# Antibody recognition of a phage integrase domain

An arginine, projecting from a loop beside a tyrosine and a hydrophobic stretch of helix, distinguished this site on the N-terminal SAM-like domain of a phage integrase from Geodermatophilus. The binder was an antibody Fv. All structures and changes in binding described here were computed, not measured.

Target sequence: MTVAAWSEQWLAAQTGIKPSTRYRYGSLLRTHVLPLWGRYRLADVTHAEVAAWVASLRSKASAPSTVRQAHRVFSLLLELAVRDGRIPAIRPPAFPCRG

Starting design: VH: EVQLVESGGGLIQPGGSLRLSCVVSGFDINLSSMSWIRQAPGKGLEWVSVIYFTGRIHYADSVKGRFTISRDSSQNTLYLQMNSLRAEDTAVYYCARDYGNTEAWGQGTLVTVSS VL: DIQMTQSPSPLSASVGDRVTITCQASQDIRKSLNWYQQKPGKAPKLLIHDASSLQAGVPSRFSGSGSGTDFTFTISSLQPEDIATYYCQQTYDTPETFGGGTKVEIK

The two are predicted to dock like this:
């Protein structure tokens, strides 16, 4: 499924948030996320690609709060995609952690 | 103003090769996803290939292994290298900008594959 | 791939008629559907995105509705300049496939 299709489904699932917050999420998606990511296959999105995108927004002198909000909204919808099994979760390392 | 101009179409024999170009203006080609879409004479629209703004590429099964999409940021140009052409590849080829939706299209360039 | 089936094709109507075109998806695509107009010899033009959202500058006689698998495109009062072929496109999954098109002609 495309990121655009998932974002519609994700936004519809946000039933416990204020109407103004839902409107703001929709605005951030339409203005900053979906123009570039909307046609992307959801399963293809990587952390490295998202990090590069955030860096590009900062280098374009976009307002820092807008960059943070756009990144946060995209991260929230990707986190749900991981939980719902639409994107593979990052597996823990096979070796024990060292303290 | 966004403009897209295709070129490089023509008449070619089966098994031949052509390279299509799409020169864009009004936006940086690397900051958008770009597609090739074709339309056989008297037929509907068929997606061919996309290059995403990250450089990730997908092809329709009908062209995979024969067609190569690419872009040149210094010339703001999208390319489609078409090898091993077949009669069923005969179509008008459109380049398009995918910016949320497929909102901007070129006027197309005709490719005819015939003996 | 998601198959998109349009009907009718072709369609003849008179100026002033209400024209209805349907599009059926082979699976639930929610509202992830666009409508395009293609006039003879021209590139397609996006009219409607996300099933019902009208693009800026598109006349209000054009509308779209539906969700899931069944979608409708309507011209409320057909005008001579609306002679074109109309295509639906699903944007739910890659590849974003098109319907076969509906050619609208004036009697």
């Amino acid at each position: 499924m495309t990121v655009a299709a998932w974002s519609e489904q994700w936004l519809a699932a946000q039933t416990g948030i204020k109407p103004s917050t839902r409107y703001r999420y929709g605005s951030l998606l339409r203005t900053h996320v979906l123009p570039l990511w909307g046609r992307y296959r959801l399963a293809d999105v990587t952390h490295a690609e998202v990090a590069a995108w955030v860096a590009s927004l900062r280098s374009k002198a976009s307002a820092p709060s807008t960059v943070r909000q756009a990144h946060r909204v995209f991260s929230l919808l990707l986190e749900l995609a991981v939980r719902d099994g639409r994107i593979p979760a990052i597996r823990p390392p096979a070796f024990p952690c060292r303290g | 103003e966004v403009q897209l101009v295709e070129s490089g179409g023509g008449l070619i024999q089966p098994g031949g090769s052509l390279r299509l170009s799409c020169v864009v203006s009004g936006f940086d080609i690397n900051l958008s996803s770009m597609s090739w879409i074709r339309q056989a004479p008297g037929k509907g629209l068929e997606w061919v290939s996309v290059i995403y703004f990250t450089g990730r590429i997908h092809y329709a099964d009908s062209v995979k292994g024969r067609f190569t999409i690419s872009r040149d940021s210094s010339q703001n140009t999208l390319y489609l290298q078409m090898n091993s052409l077949r009669a069923e590849d005969t179509a008008v080829y459109y380049c398009a900008r995918d910016y949320g939706n497929t909102e901007a299209w070129g006027q197309g360039t005709l490719v005819t594959v015939s003996s | 791939d998601i198959q998109m089936t349009q009907s009718p094709s072709p369609l003849s109507a008179s100026v002033g008629d209400r024209v209805t075109i349907t599009c059926q998806a082979s699976q639930d695509i929610r509202k992830s559907l666009n409508w395009y107009q293609q006039k003879p010899g021209k590139a397609p033009k996006l009219l409607i995105h996300d099933a019902s959202s009208l693009q800026a500058g598109v006349p209000s006689r054009f509308s779209g509705s539906g969700s899931g698998t069944d979608f409708t495109f309507t011209i409320s009062s057909l005008q001579p300049e609306d002679i074109a072929t109309y295509y639906c496109q699903q944007t739910y999954d890659t590849p974003e496939t098109f319907g076969g098109g509906t050619k609208v002609e004036i009697k």

Residues are numbered sequentially along each chain, not by an antibody scheme. In the starting model, that arginine, target R39, formed salt bridges with heavy-chain D98 and light-chain E96.

## Trial 1

Heavy-chain Y52K+T54S+D98N was predicted to be very harmful. Heavy-chain Y52 had rested against target R39 and Y40, while heavy-chain T54 had hydrogen-bonded to Y40. The variant could not be placed reliably, but adding a positive charge and removing a negative one near R39 plausibly disfavored the complex.

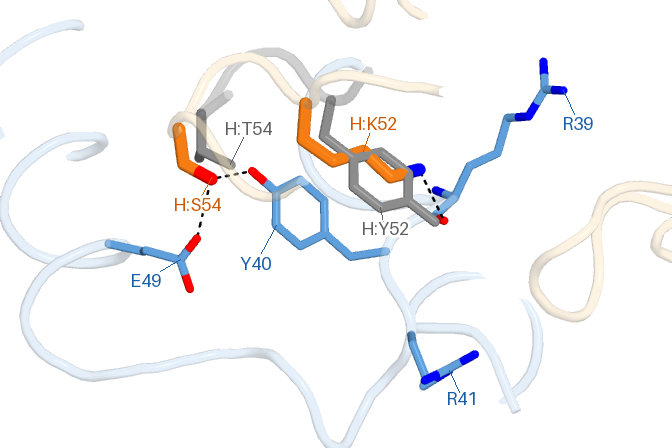
Heavy-chain Y52K+T54S beside target R39, Y40, R41 and E49, with old side chains gray, new ones orange and target residues blue. Here and below, any dashes link polar atoms that lie close in one sampled model; only those that persist from model to model count as bonds in the text.

## Trial 2

With heavy-chain F53L + light-chain S32D, predicted binding was much weaker. Heavy-chain F53 had covered target L36, W37 and Y40, whereas light-chain S32 only grazed target A5. No dependable structure emerged, so the lost ring and the added charge both remained possible causes.

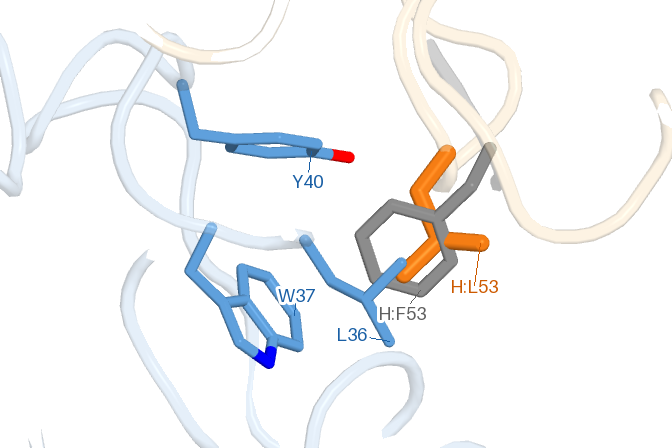
Heavy-chain F53L, overlaid on the earlier pose, near target L36, W37 and Y40.

## Trial 3

Heavy-chain Y52W+F53I + light-chain T91L was predicted to destabilize the complex greatly. The original heavy-chain rings had lain along target L36, W37, R39 and Y40, and the backbone of light-chain T91 had hydrogen-bonded to target T2. The reshaped side chains may have fitted poorly, although their arrangement was uncertain.

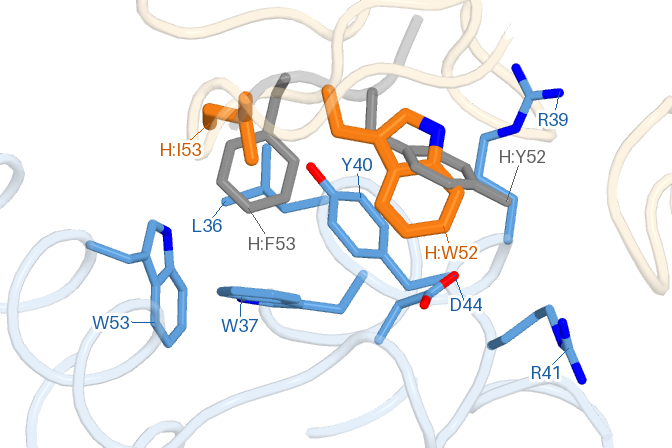
Heavy-chain Y52W+F53I among target L36, W37, R39 and Y40.

## Trial 4

Predicted binding was weaker with heavy-chain Y52W + light-chain R30E. The tryptophan still touched target Y40 but lost the tyrosine's hydrogen bond to the R39 backbone. Reversing the light-chain charge exchanged a salt bridge to target E8 for hydrogen bonds to target T2. The antibody also shifted, and heavy-chain H58 lost its bond to target D44. Neither mutation could be blamed separately.

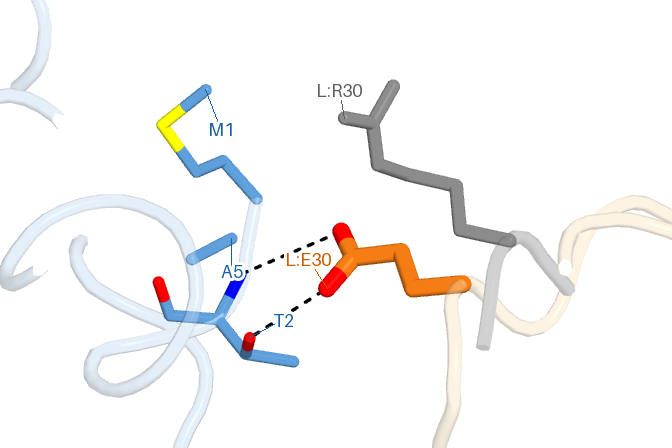
Light-chain R30E near target M1, T2 and A5, with the old binder overlaid on the new pose.

## Trial 5

Light-chain Y92D alone was predicted to be very harmful. The tyrosine had packed against target M1 and A5 while its backbone hydrogen-bonded to target T2. The variant had no reliable docking geometry. Since aspartate retains the same backbone groups, the likely cost was exchanging a broad ring for a charge beside nonpolar residues.

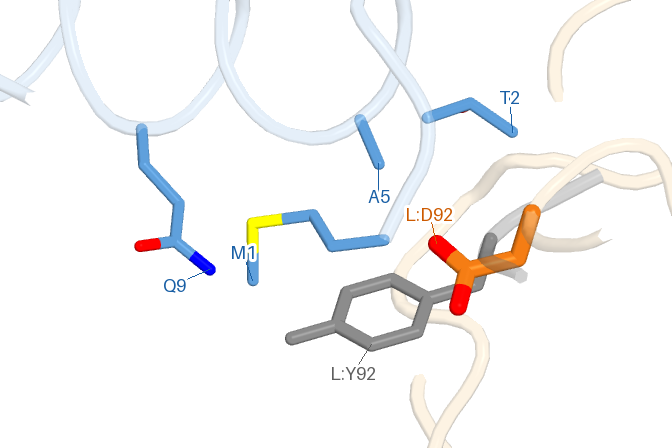
Light-chain Y92D beside target M1, T2, A5 and Q9.

## Trial 6

Light-chain T91G+Y92D+D93E gave far weaker predicted binding. This stretch of CDR-L3 had held target M1 and T2 through packing and hydrogen bonds. Its new contacts could not be established, but the flanking mutations did not rescue Y92D.

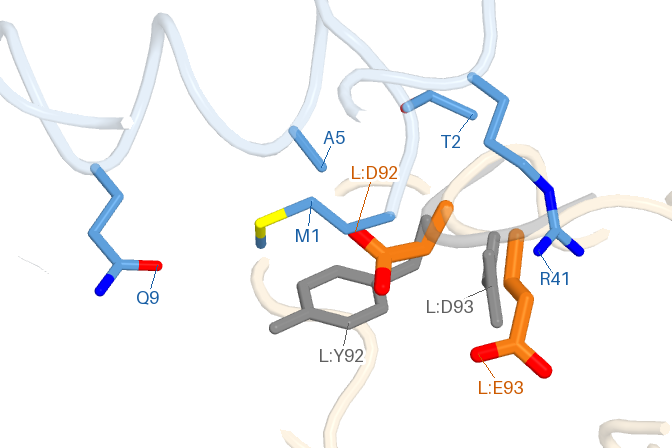
Light-chain Y92D+D93E, overlaid on the earlier pose, near target M1, T2, A5 and R41.

## Trial 7

Heavy-chain R56N+Y99M + light-chain D93G was predicted to be harmful. The asparagine kept hydrogen bonds to target Y40 and D44, but offered target E49 a hydrogen bond in place of a salt bridge. The methionine retained target L36 but lost P35, and the glycine nearly let go of target M1. These modest losses may have added up.

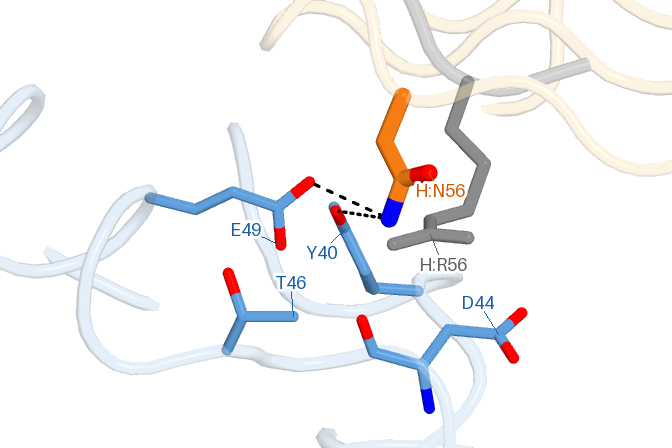
Heavy-chain R56N beside target Y40, D44, T46 and E49.

## Trial 8

Light-chain R30L was predicted to be helpful, and the variant became the best design so far. Leucine kept the packing against target Q9 while giving up the salt bridge to target E8. Elsewhere, heavy-chain E103 gained a salt bridge to target R39, although some hydrogen bonds to the target's N-terminus disappeared. The local contacts did not explain the gain, which may have come from this wider adjustment.

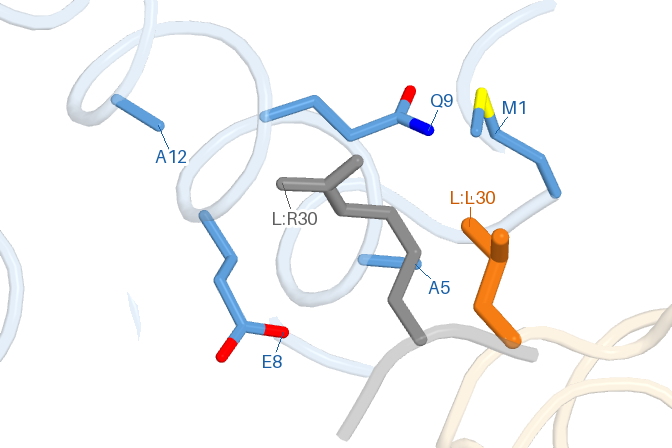
Light-chain R30L near target A5, E8, Q9 and A12.

## Trial 9

Added to that design, heavy-chain R56S + light-chain Y92R+D93E was predicted to destabilize the complex severely. Heavy-chain R56 had spanned target Y40, D44 and E49, a reach that serine lacks. Light-chain Y92 had covered target M1, and light-chain D93 had by now paired with target R41. Without a trustworthy model of the variant, the damage could not be located.

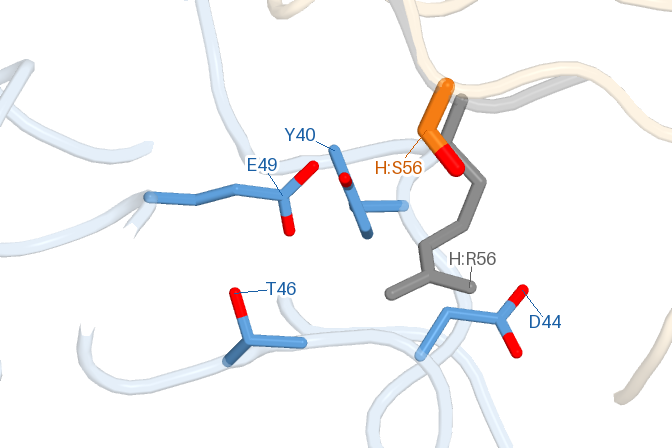
Heavy-chain R56S beside target Y40, D44, T46 and E49.

## Trial 10

Predicted binding was much weaker with heavy-chain S32N+G100I + light-chain Y92D. The isoleucine touched target G38 but lost the glycine's backbone hydrogen bond to target P35, and the asparagine found no lasting partner. The aspartate only brushed target M1 and T2. Given trial 5, Y92D may have accounted for much of the loss.

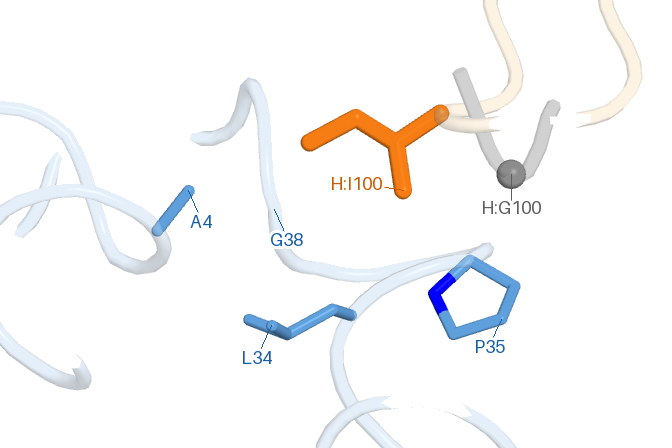
Heavy-chain G100I near target A4, L34, P35 and G38.

## Trial 11

Heavy-chain Y52D+F53M+E103W was predicted to be very harmful. It removed the rings lying against target L36, W37 and Y40, together with the recently gained salt bridge to target R39. Both packing and charge pairing probably suffered, though the variant's placement was unresolved.

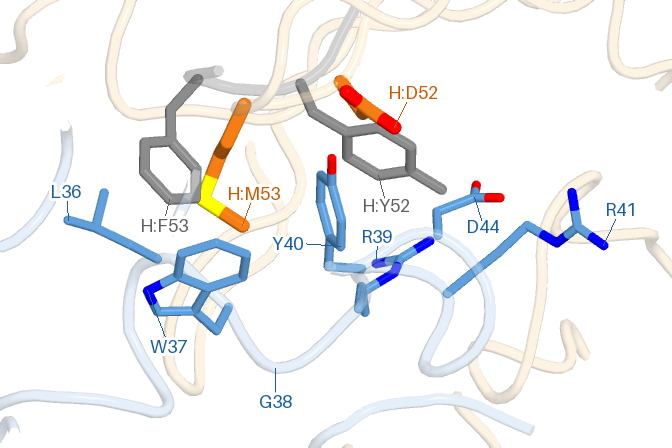
Heavy-chain Y52D+F53M, overlaid on the earlier pose, near target L36, W37, R39 and Y40.

## Trial 12

Heavy-chain R56K+D98Y was predicted to stabilize the complex, and both mutations were carried forward. The lysine packed against target Y40 and D44, here without the arginine's polar bonds. The tyrosine lay against target R39, giving up the aspartate's salt bridge. Meanwhile, light-chain Q89 gained a hydrogen bond to R39, light-chain E96 packed against it, and heavy-chain H58 bonded to target R41.

Aromatic rings can interact favorably with arginine's flat, charged group. With other acids already nearby, a ring may have suited R39 better than another carboxylate, but neither mutation was tested alone.

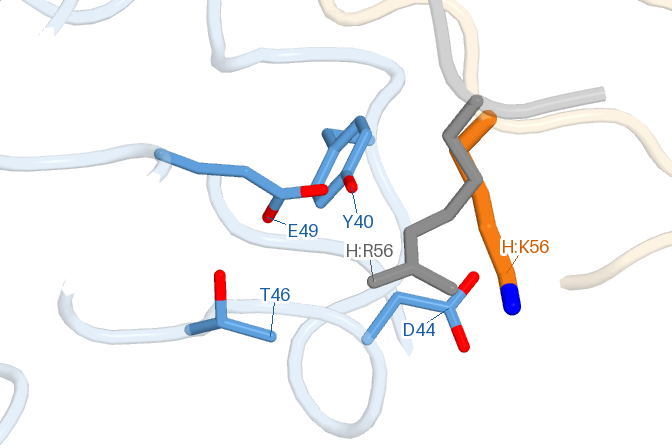
Heavy-chain R56K beside target Y40, D44, T46 and E49.

## Trial 13

Light-chain E96L made predicted binding weaker than in the best design so far. The glutamate had formed a salt bridge with target R39, which leucine scarcely reached. Light-chain Q89 and T91 also lost their contacts with R39, suggesting that the acid helped position the arginine for its neighbors.

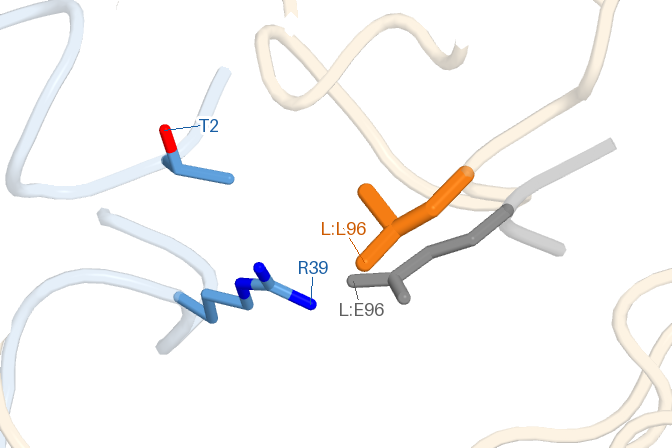
Light-chain E96L near target T2 and R39.

## Trial 14

Heavy-chain E103D + light-chain T91D+T94V was predicted to be harmful. The shortened heavy-chain acid no longer reached target R39, although light-chain D91 supplied a new salt bridge to it. The valine made only glancing contact with target R41, and heavy-chain H58 lost its hold there too. The replacement charge pair apparently did not offset these losses.

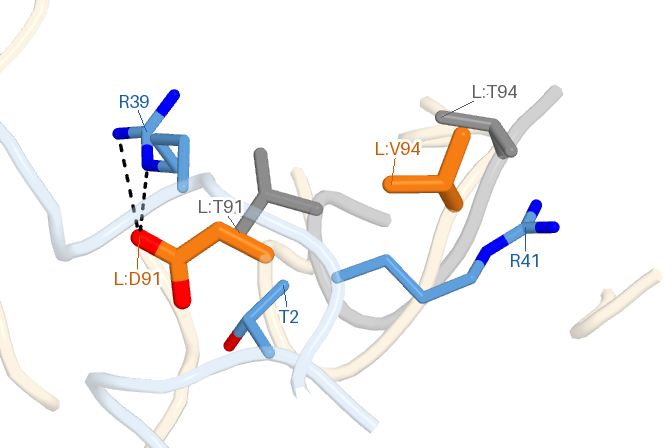
Light-chain T91D+T94V beside target T2, R39 and R41.

## Trial 15

Heavy-chain T102S was predicted to be harmless but of no clear benefit, and was not retained. Neither threonine nor serine touched the target consistently. Elsewhere, heavy-chain L31 gained contact with target K60, while heavy-chain Y52 and light-chain Y92 lost hydrogen bonds, with little net effect.

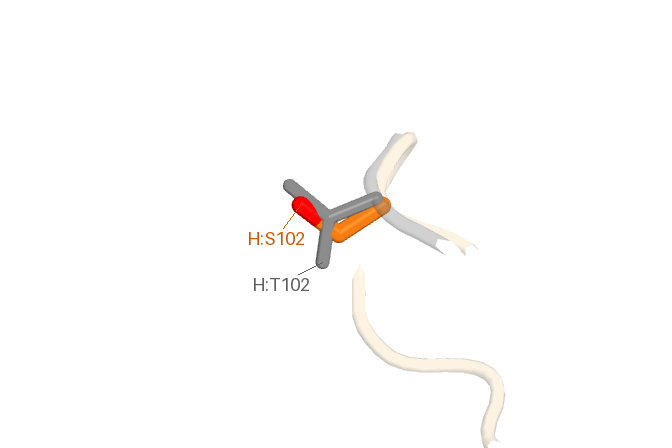
Heavy-chain T102S, with no target residue close enough to be drawn.

## Trial 16

With heavy-chain L31N+S33N+T102S, predicted binding was stronger, and all three mutations were kept. Heavy-chain L31 and S33 had only skimmed target L36. Now heavy-chain N31 packed against L36 and hydrogen-bonded to target K60, while heavy-chain N33 bonded to the L36 backbone. Because T102S had been neutral alone and still made no stable contact, the asparagines, whose amides both donate and accept hydrogen bonds, were the likely contributors.

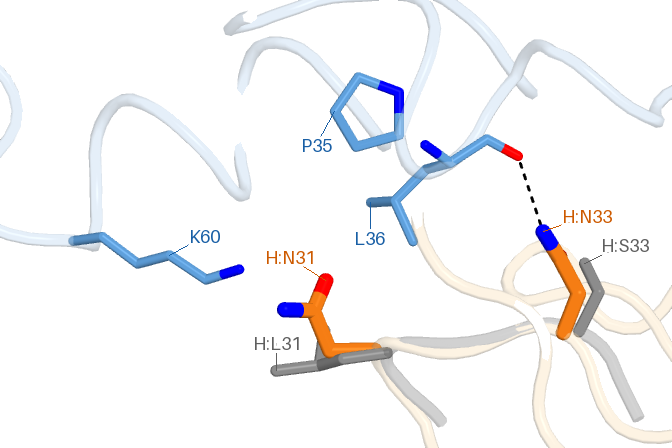
Heavy-chain L31N+S33N beside target P35, L36 and K60.

## What the target wanted from a binder

The best design overall came from trial 16 and combined heavy-chain L31N+S33N+R56K+D98Y+T102S with light-chain R30L. Its predicted binding was far stronger than that of the starting design, and its interface was modelled with confidence.

Final design: VH: EVQLVESGGGLIQPGGSLRLSCVVSGFDINNSNMSWIRQAPGKGLEWVSVIYFTGKIHYADSVKGRFTISRDSSQNTLYLQMNSLRAEDTAVYYCARYYGNSEAWGQGTLVTVSS VL: DIQMTQSPSPLSASVGDRVTITCQASQDILKSLNWYQQKPGKAPKLLIHDASSLQAGVPSRFSGSGSGTDFTFTISSLQPEDIATYYCQQTYDTPETFGGGTKVEIK

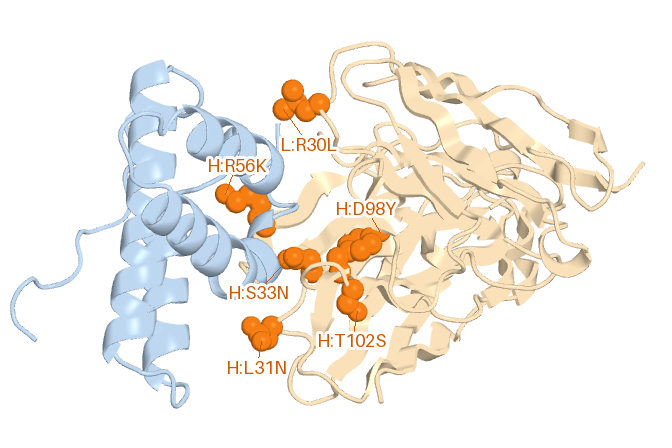
The final complex, with the target pale blue, the binder pale orange and the mutated side chains as orange spheres.

The predictions favored a mixed acidic and aromatic setting for target R39: glutamates at light-chain 96 and heavy-chain 103, with tyrosine at heavy-chain 98. Nearby, target R41 paired with an acid, light-chain D93.

They also favored rings over the target's nonpolar surfaces. Heavy-chain Y52, F53 and Y99 together covered target P35, L36, W37, Y40 and W53, while light-chain Y92 covered target M1. Leucine was preferred to arginine at light-chain 30.

Polar groups completed the interface. A long, basic side chain suited heavy-chain 56, where lysine formed a salt bridge with target E49 in the final model. Heavy-chain N31, N33, T54 and H58, along with the backbone of heavy-chain G100, supplied hydrogen bonds.

The clearest mutations to avoid were light-chain Y92D and E96L, each predicted to be harmful alone. Replacing heavy-chain Y52 or F53, or putting a short neutral residue at heavy-chain 56, was also disfavored, though these were tried only alongside other mutations.